Designing a nanobody against a putative pterin-4-alpha-carbinolamine dehydratase

How does a binder grip a surface where oily and charged groups lie side by side? Covering nonpolar side chains is usually favorable, but any polar group that loses its water needs a new partner. That is the problem posed by this bacterial protein, a putative pterin-4-alpha-carbinolamine dehydratase, at a site that runs from a helix through a loop and into a strand.

Target sequence: MPEALLPTAIAEVLLSLPDWSGDINGLRRTYRFADFKAAMAFMQTAAVAIDAANHHPEWSNVYNRVDVTLRTHDAGDRVTELDIKLARLLDMAAEKSAPAKPRAT

Starting nanobody (VHH) sequence: QWQLVESGGGLVQAGGSLRLSCTASGFILSDFFVGWYRQTAGNEREWVAFIRIDGDTKYADSVKGRFTISRDNAKNTVYLQMNSLKPEDTAVYYCAANGNVEDNVVKYWGQGTPVTVSS

Folding the sequences together gives this model.
């Protein structure tokens, strides 16, 4: 069972994830793409890595936007190292999927 | 109430030096992890350097040996000394402070200070 991270550990990790925010209850990022097809391409690319990791985001898509929350149910819906790894995988998928890189918001 | 303010940016010739400052008001910066980041138009923010609460530092490979991050706790300030500047270092530089306050994760960003390195 993965251990829930302390607030200090999360604060440190977010140094290397500057486009992410969060607290002990979840890591959060909004991705914005050029259009709906680019957002869907990102989610499709990400799905391969998510399935391989066997750890899944809570996410939603509206047009060019994908809103993501990461937390671990088996850890009492707290943030664990699994969520950190998934955040990095999602960022990598966003880099691979976009034909033109969207601006960070 | 809580603020981070960057200063020290400007125009400098390649090979020159600049020192950026990141000063906090409303909180004790030495209780926070502090990082410097930079961003060029159309790109995501790139991590440059950080300093831990215990004083340990880490640098991106592209700046190792040229940039130094340090703290001055008496002035509630973190510095980024940038030496041997290259045109590739041209960006808006941001500092961020991340910490734990009363079991809450807190993250503050400065507004940025532009740096231009001319060839």
């Amino acid at each position: 069972m993965p251990e829930a991270l302390l607030p200090t550990a999360i604060a440190e990790v977010l140094l290397s994830l500057p486009d992410w925010s969060g607290d002990i209850n979840g890591l959060r990022r909004t991705y914005r793409f050029a259009d709906f097809k680019a957002a869907m391409a990102f989610m499709q690319t990400a799905a391969v890595a998510i399935d391989a990791a066997n750890h899944h985001p809570e996410w939603s898509n509206v047009y060019n936007r994908v809103d993501v929350t990461l937390r671990t149910h088996d850890a009492g819906d707290r943030v664990t190292e699994l969520d950190i790894k998934l955040a990095r995988l999602l960022d990598m998928a966003a880099e691979k999927s976009a034909p033109a890189k969207p601006r960070a918001t | 109430q809580w603020q981070l303010v960057e200063s020290g940016g400007g125009l400098v010739q390649a090979g020159g030096s600049l020192r950026l400052s990141c000063t906090a008001s409303g909180f004790i910066l030495s209780d926070f992890f502090v990082g410097w980041y930079r961003q060029t138009a159309g790109n995501e923010r790139e991590w440059v350097a950080f300093i831990r609460i215990d004083g340990d530092t880490k640098y991106a490979d592209s700046v190792k040996g040229r940039f130094t991050i340090s703290r001055d706790n008496a002035k509630n300030t973190v510095y980024l000394q940038m030496n041997s500047l290259k045109p590739e270092d041209t960006a808006v530089y941001y500092c961020a402070a991340n910490g734990n306050v009363e079991d809450n994760v807190v993250k503050y960003w400065g507004q940025g200070t532009p740096v231009t390195v001319s060839s």

Residues are numbered sequentially along each chain, not by an antibody scheme. All structures and outcomes here are computed predictions that no experiment has verified. Each design is made from the running best and compared with it, and the starting sequence holds that place first.

1. How is the F33H variant predicted to bind the target compared with the running best? Far more weakly. The binder's F33, in CDR1, lies against T8, A11, E12 and L15 of the target helix, and with histidine there the binder cannot be placed reliably. Histidine keeps a ring but is smaller and more polar, so it probably covers this patch poorly. F33 stays.

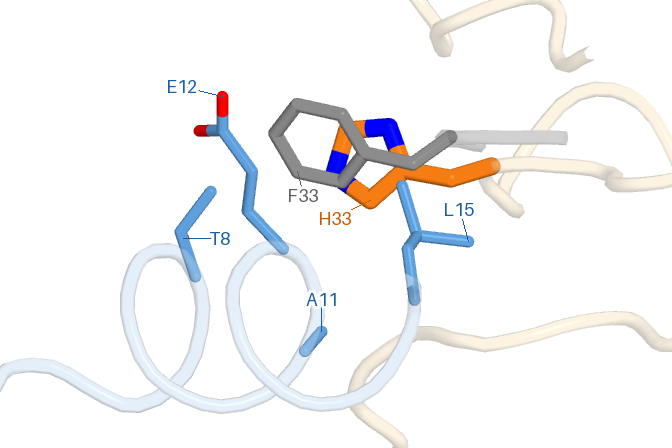
F33H beside target T8, A11, E12 and L15, with the old side chain in gray, the new one in orange and target residues in blue. Throughout, dashed lines are the polar contacts of just the one model drawn; only those that persist from model to model count as bonds in the text.

2. Would F33V together with V34L make this binder worse or better at binding the target? Far worse, the model predicts, and it finds no convincing bound arrangement. Of these CDR1 residues, F33 covers the helix while V34 only grazes target L15. A short valine may fail to reach what phenylalanine covers, but the two effects cannot be separated. Neither substitution is kept.

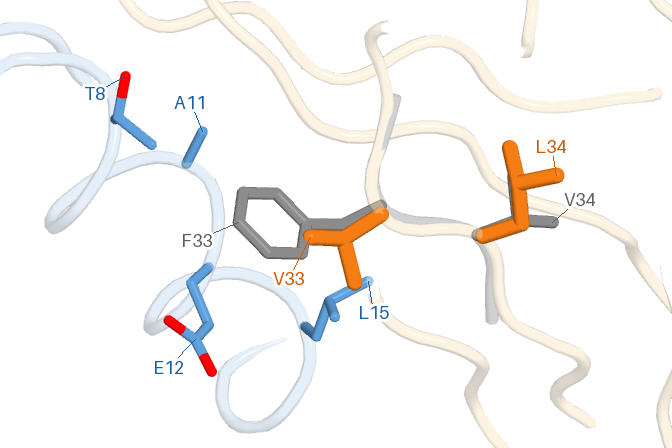
F33V and V34L laid onto the earlier design's pose, with target T8, A11, E12 and L15.

3. Does predicted binding survive R52K intact? Yes, and it improves. R52, in the binder's CDR2, forms a salt bridge with target E12. Lysine keeps that bridge and also rests against E12, although binder N98 loses its contact with target L15. The slimmer side chain may fit the glutamate better while supplying the same charge. This design becomes the running best.

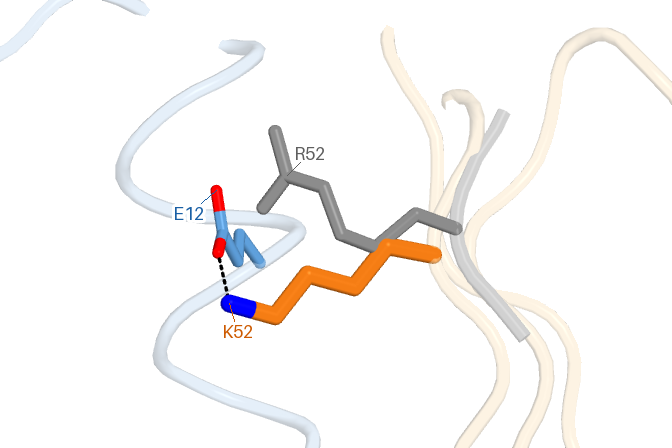
R52K beside target E12.

4. Does K107V strengthen the binder's hold on the target? No, predicted binding gets much weaker. K107, in CDR3, hydrogen-bonds to the backbone of target P18 and W20 in the loop. Valine is short and its side chain cannot donate a hydrogen bond, which likely explains why the variant has no dependable position on the target. The substitution is dropped.

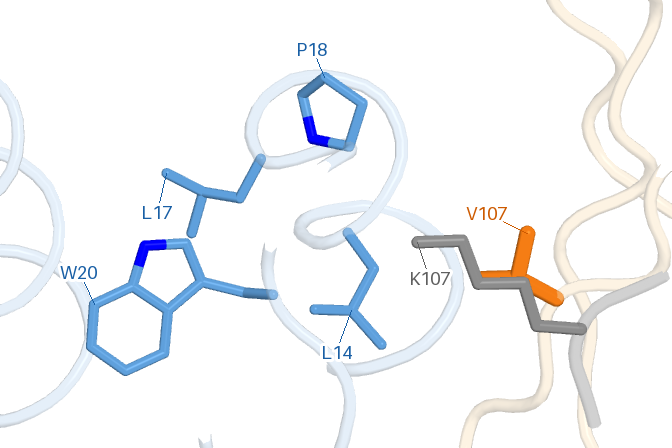
K107V laid onto the earlier design's pose, with target L14, L17, P18 and W20.

5. How does a variant with F33S and G35E bind compared with the running best? Far more weakly in the prediction, which leaves its placement uncertain. Serine removes the ring that covers target T8, A11, E12 and L15. Glutamate adds bulk and charge where G35, also in CDR1, just brushes target L15. Either could be costly on this largely nonpolar patch, and neither is carried forward.

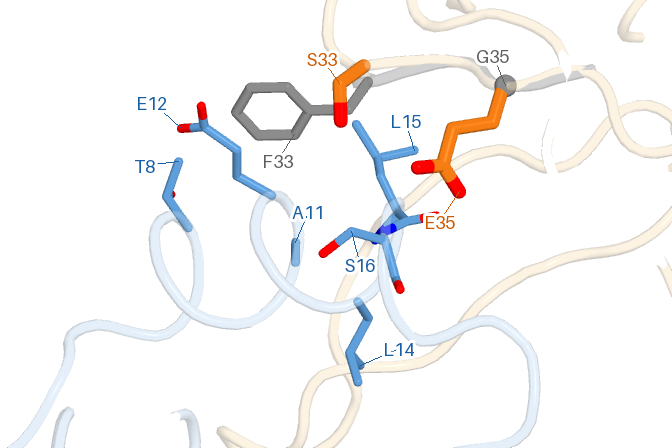
F33S and G35E laid onto the earlier design's pose, with target T8, A11, E12, L14, L15 and S16.

6. Hypothetically, would F50V make binding worse or better? Much worse, by the model's estimate. F50, in the binder's CDR2, sits against target L15 and S16, and no trustworthy complex emerges with valine. Both F50 and F33 contact L15, so shortening F50 plausibly opens a gap in the nonpolar cover around that leucine. F50 stays.

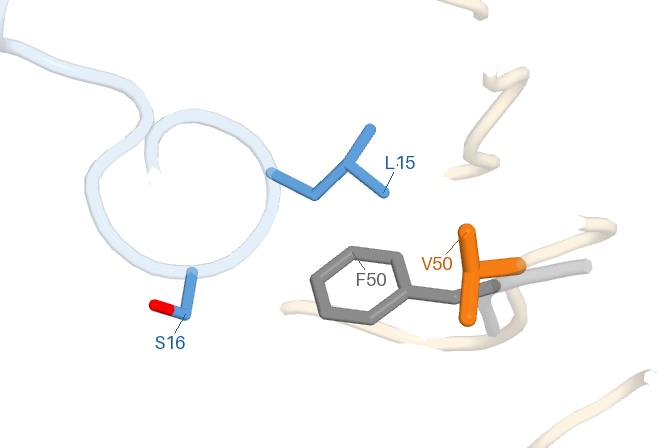
F50V beside target L15 and S16.

7. Does binding come through K107R intact? Yes, and it is predicted to improve. Arginine keeps the lysine's hydrogen bonds to the backbone of target P18 and W20, also bonds to the backbone of L14, and leans on P18. Its broad, flat guanidinium group can donate in several directions, which seems to suit the backbone carbonyls where helix turns into loop. R107 joins K52 in the running best.

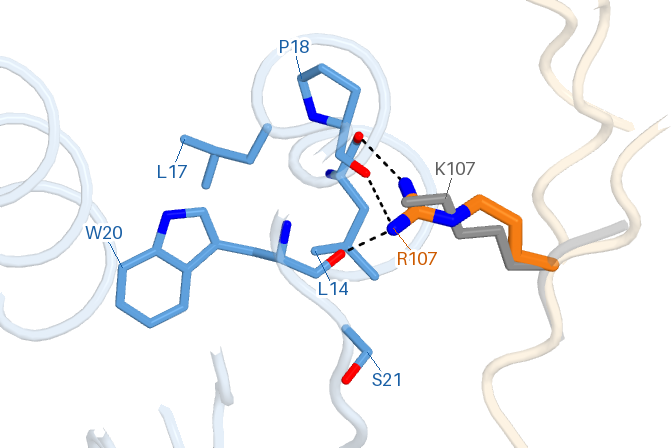
K107R beside target L14, L17, P18, W20 and S21.

8. Does V105F tighten the binder's grip? No, modelled binding gets weaker. V105, in CDR3, nestles among target P7, I10, A11 and D23, between helix and strand. Phenylalanine meets A11, L14 and G22 instead. Binder N98 regains contact with target L15, but binder N100 loses both its hydrogen bond and its packing with target T8. The larger ring appears to shift CDR3 away from the start of the helix, and V105 stays.

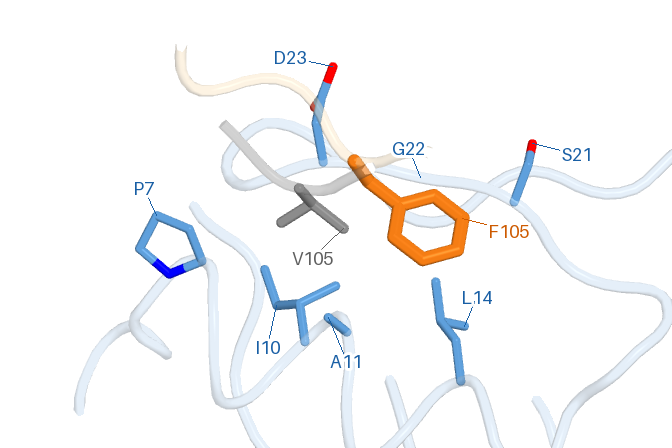
V105F beside target P7, I10, A11, L14, G22 and D23.

9. How does a variant with N100V and D103G compare with the running best? It is predicted to bind more tightly. In CDR3, N100 lies against target P7 and T8 and hydrogen-bonds to T8, while valine keeps the packing without the bond. Binder position 103 only skims P7 before and after. Valine may suit the nonpolar proline ring, and glycine may ease the turn of CDR3 or remove an unhelpful charge, but neither can be credited alone. Both enter the running best.

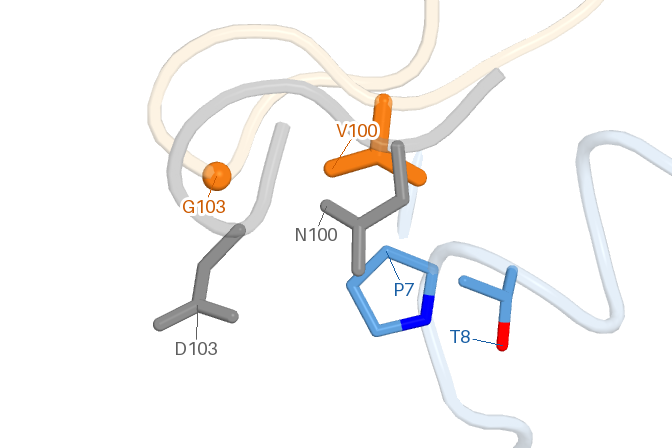
N100V and D103G beside target P7 and T8.

10. Would F33M make this binder worse or better? Neither, as predicted binding is about the same. Methionine contacts target A11, E12 and L15, just as phenylalanine does in the running best, though binder R107 no longer rests on target P18. This suggests that position 33 needs nonpolar bulk and reach more than an aromatic ring. With no clear gain, F33 stays.

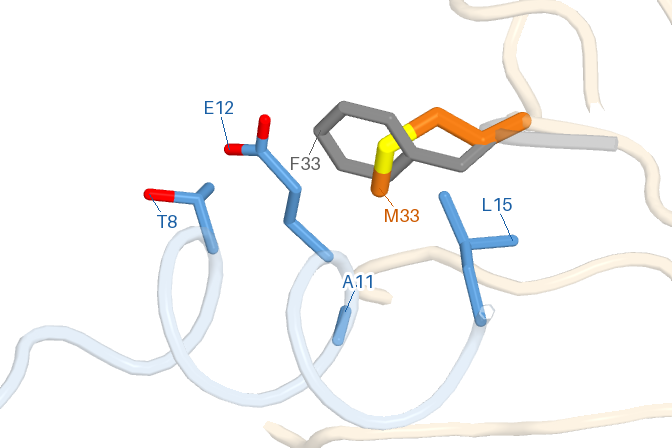
F33M beside target T8, A11, E12 and L15.

11. Does binding survive G99M intact? No, it is predicted to weaken greatly. G99, in CDR3, makes only glancing contact with target A11, and methionine finds no lasting partner on the target. Around it, binder V105 trades target P7 and D23 for L14, binder N104 picks up D23, and binder R107 loses a hydrogen bond that it makes to the target's L17 backbone in the running best. The added side chain seems to push CDR3 into a poorer arrangement, so G99 stays.

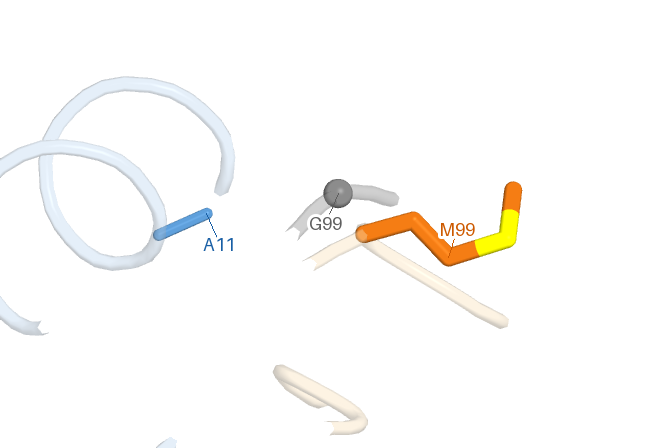
G99M beside target A11.

12. Does R107L strengthen how the binder holds on? No, computed binding gets far weaker, with no reliable docking arrangement. In the running best, R107 hydrogen-bonds to the backbone of target L14, L17, P18 and W20 and lies against L14 and P18. Leucine could offer nonpolar contact but none of those bonds. Together with K107V, this points to hydrogen bonding as the main job of the position. R107 stays.

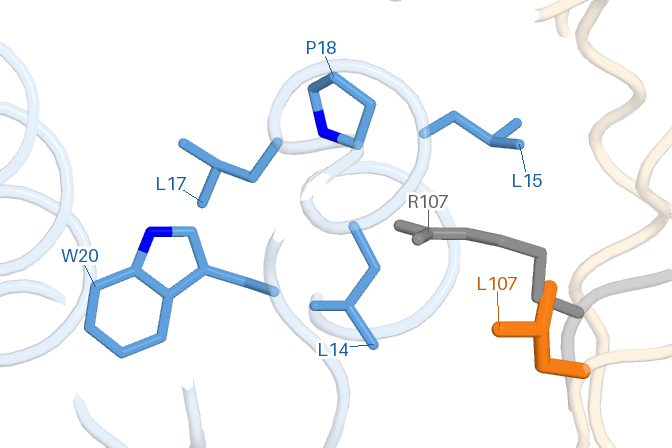
R107L laid onto the earlier design's pose, with target L14, L15, L17, P18 and W20.

13. How does the S30R variant bind compared with the running best? About equally well, according to the prediction. Neither serine nor arginine at this CDR1 position keeps up any contact with the target. The site has acidic residues, but an extra positive charge presumably does little unless it reaches one. The substitution is not carried forward.

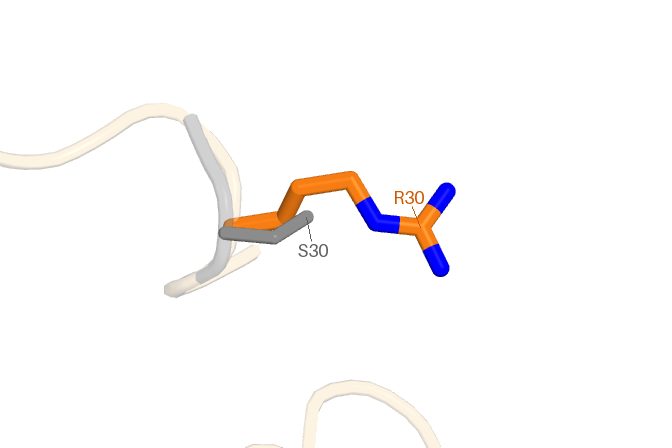
S30R, with no target residue close enough to be drawn.

14. Hypothetically, would G99I leave binding worse or better? Far worse, in the model. Isoleucine makes no stable target contact where glycine brushes A11. Binder N98 comes off A11, and V105 again leaves target P7 and D23 for L14. New contacts from binder W47 to target S16 and from binder N104 to target D23 apparently do not make up for the disturbance. G99 stays.

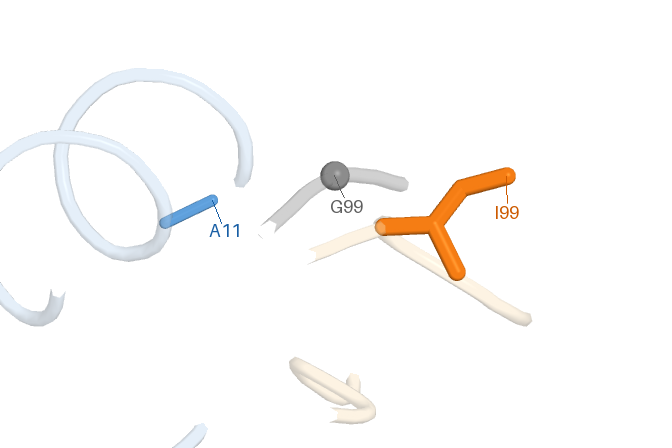
G99I beside target A11.

15. Does predicted binding come through G99V intact? No, it weakens sharply. Valine also fails to engage the target, while binder N98 loses target A11 and binder V105 loses P7 and D23. V105 instead touches L14 and forms a backbone-to-backbone hydrogen bond with target G22, and binder W47 meets S16. Even this smaller side chain rearranges the interface, so glycine probably provides either clearance or a backbone shape that the others cannot. The running best is unchanged.

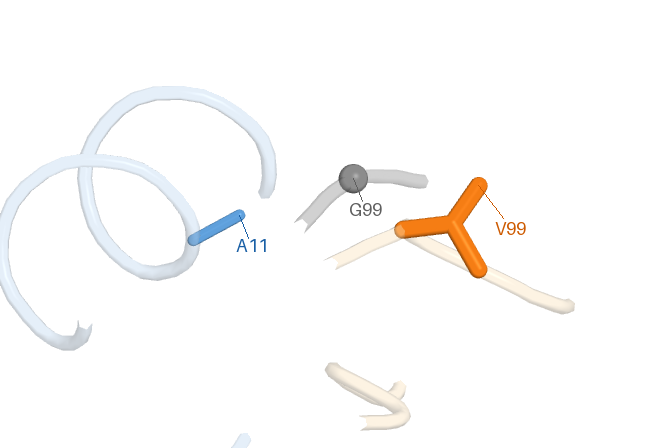
G99V beside target A11.

16. Do F33V and R107I together strengthen the binder's hold? No, binding is expected to be far weaker, and the model cannot settle on a complex. Valine shortens the side chain covering target A11, E12 and L15, while isoleucine cannot reproduce the arginine's bonds to the backbone of target L14, L17, P18 and W20. Earlier designs make both suspect, but their shares are unknown. Neither is kept.

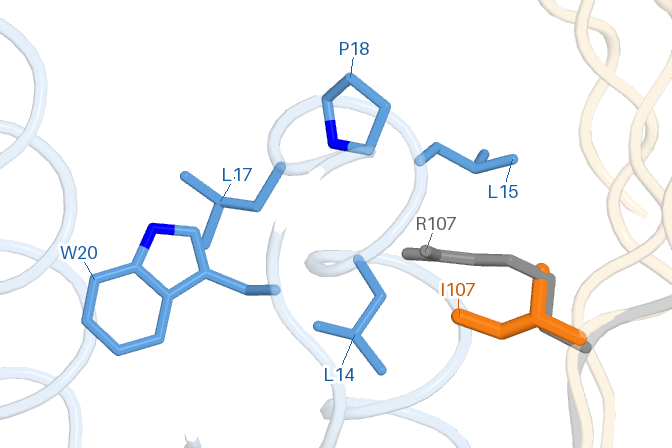
R107I, with the variant laid onto the earlier design's pose, beside target L14, L15, L17, P18 and W20.

17. How does the G35W variant bind compared with the running best? Far more weakly, the model predicts, with no well-defined placement. G35 only lightly touches target L15, which the binder's F33, Y37 and F50 already surround. Tryptophan is often a good partner for leucine, but here there is probably no room for it. G35 stays.

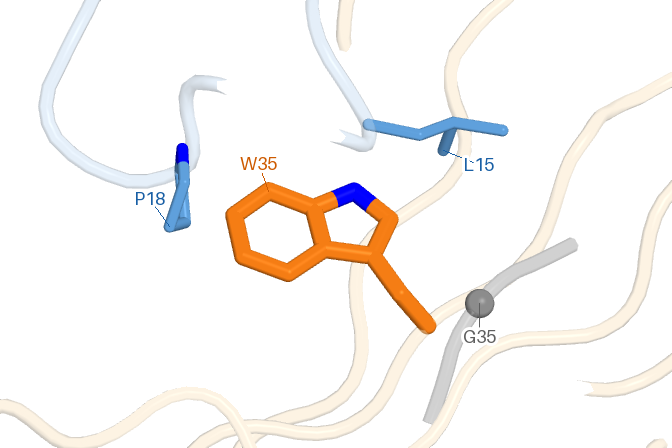
G35W beside target L15 and P18.

The best of the series is design 9, which carries R52K, N100V, D103G and K107R. It is predicted to bind far better than the starting design, although confidence in its modelled interface is only moderate.

Final sequence: QWQLVESGGGLVQAGGSLRLSCTASGFILSDFFVGWYRQTAGNEREWVAFIKIDGDTKYADSVKGRFTISRDNAKNTVYLQMNSLKPEDTAVYYCAANGVVEGNVVRYWGQGTPVTVSS

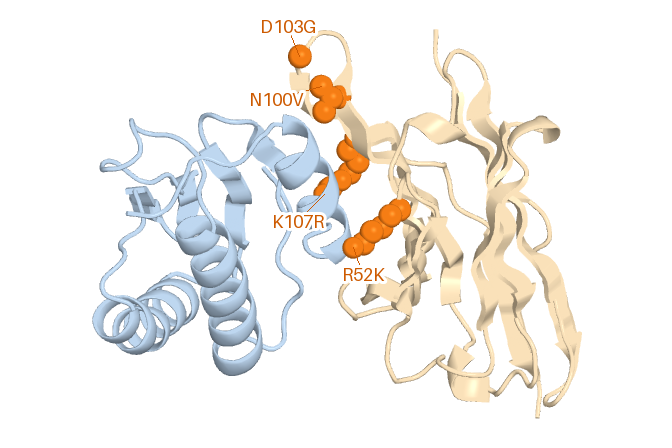
The whole final complex, with the target in pale blue, the binder in pale orange and the side chains that differ from the start as orange spheres.

So what does this target want from a binder? Along the helix, the predictions favor large nonpolar side chains: phenylalanine or methionine at binder position 33, over target A11, E12 and L15, and phenylalanine at 50, against L15. At 52 they prefer lysine to arginine as the partner for target E12. Where the helix gives way to the loop, they favor a long hydrogen-bond donor at binder position 107 to reach the target backbone, with arginine ahead of lysine.

Near the start of the helix, they favor a compact valine at binder position 105, along with V100 and G103, which are tested only as a pair. The binder's Y37 and N98 bond to the target backbone and its W109 rests on target P18, but no design tests alternatives to them.

The predictions argue against short or polar residues at binder position 33, a small residue at 50, a bulky ring at 105 and aliphatic residues at 107, and they show no benefit from a positive charge at 30. They also favor keeping the binder's G35 and G99, which hardly contact the target but seem to leave their neighbors room to do so.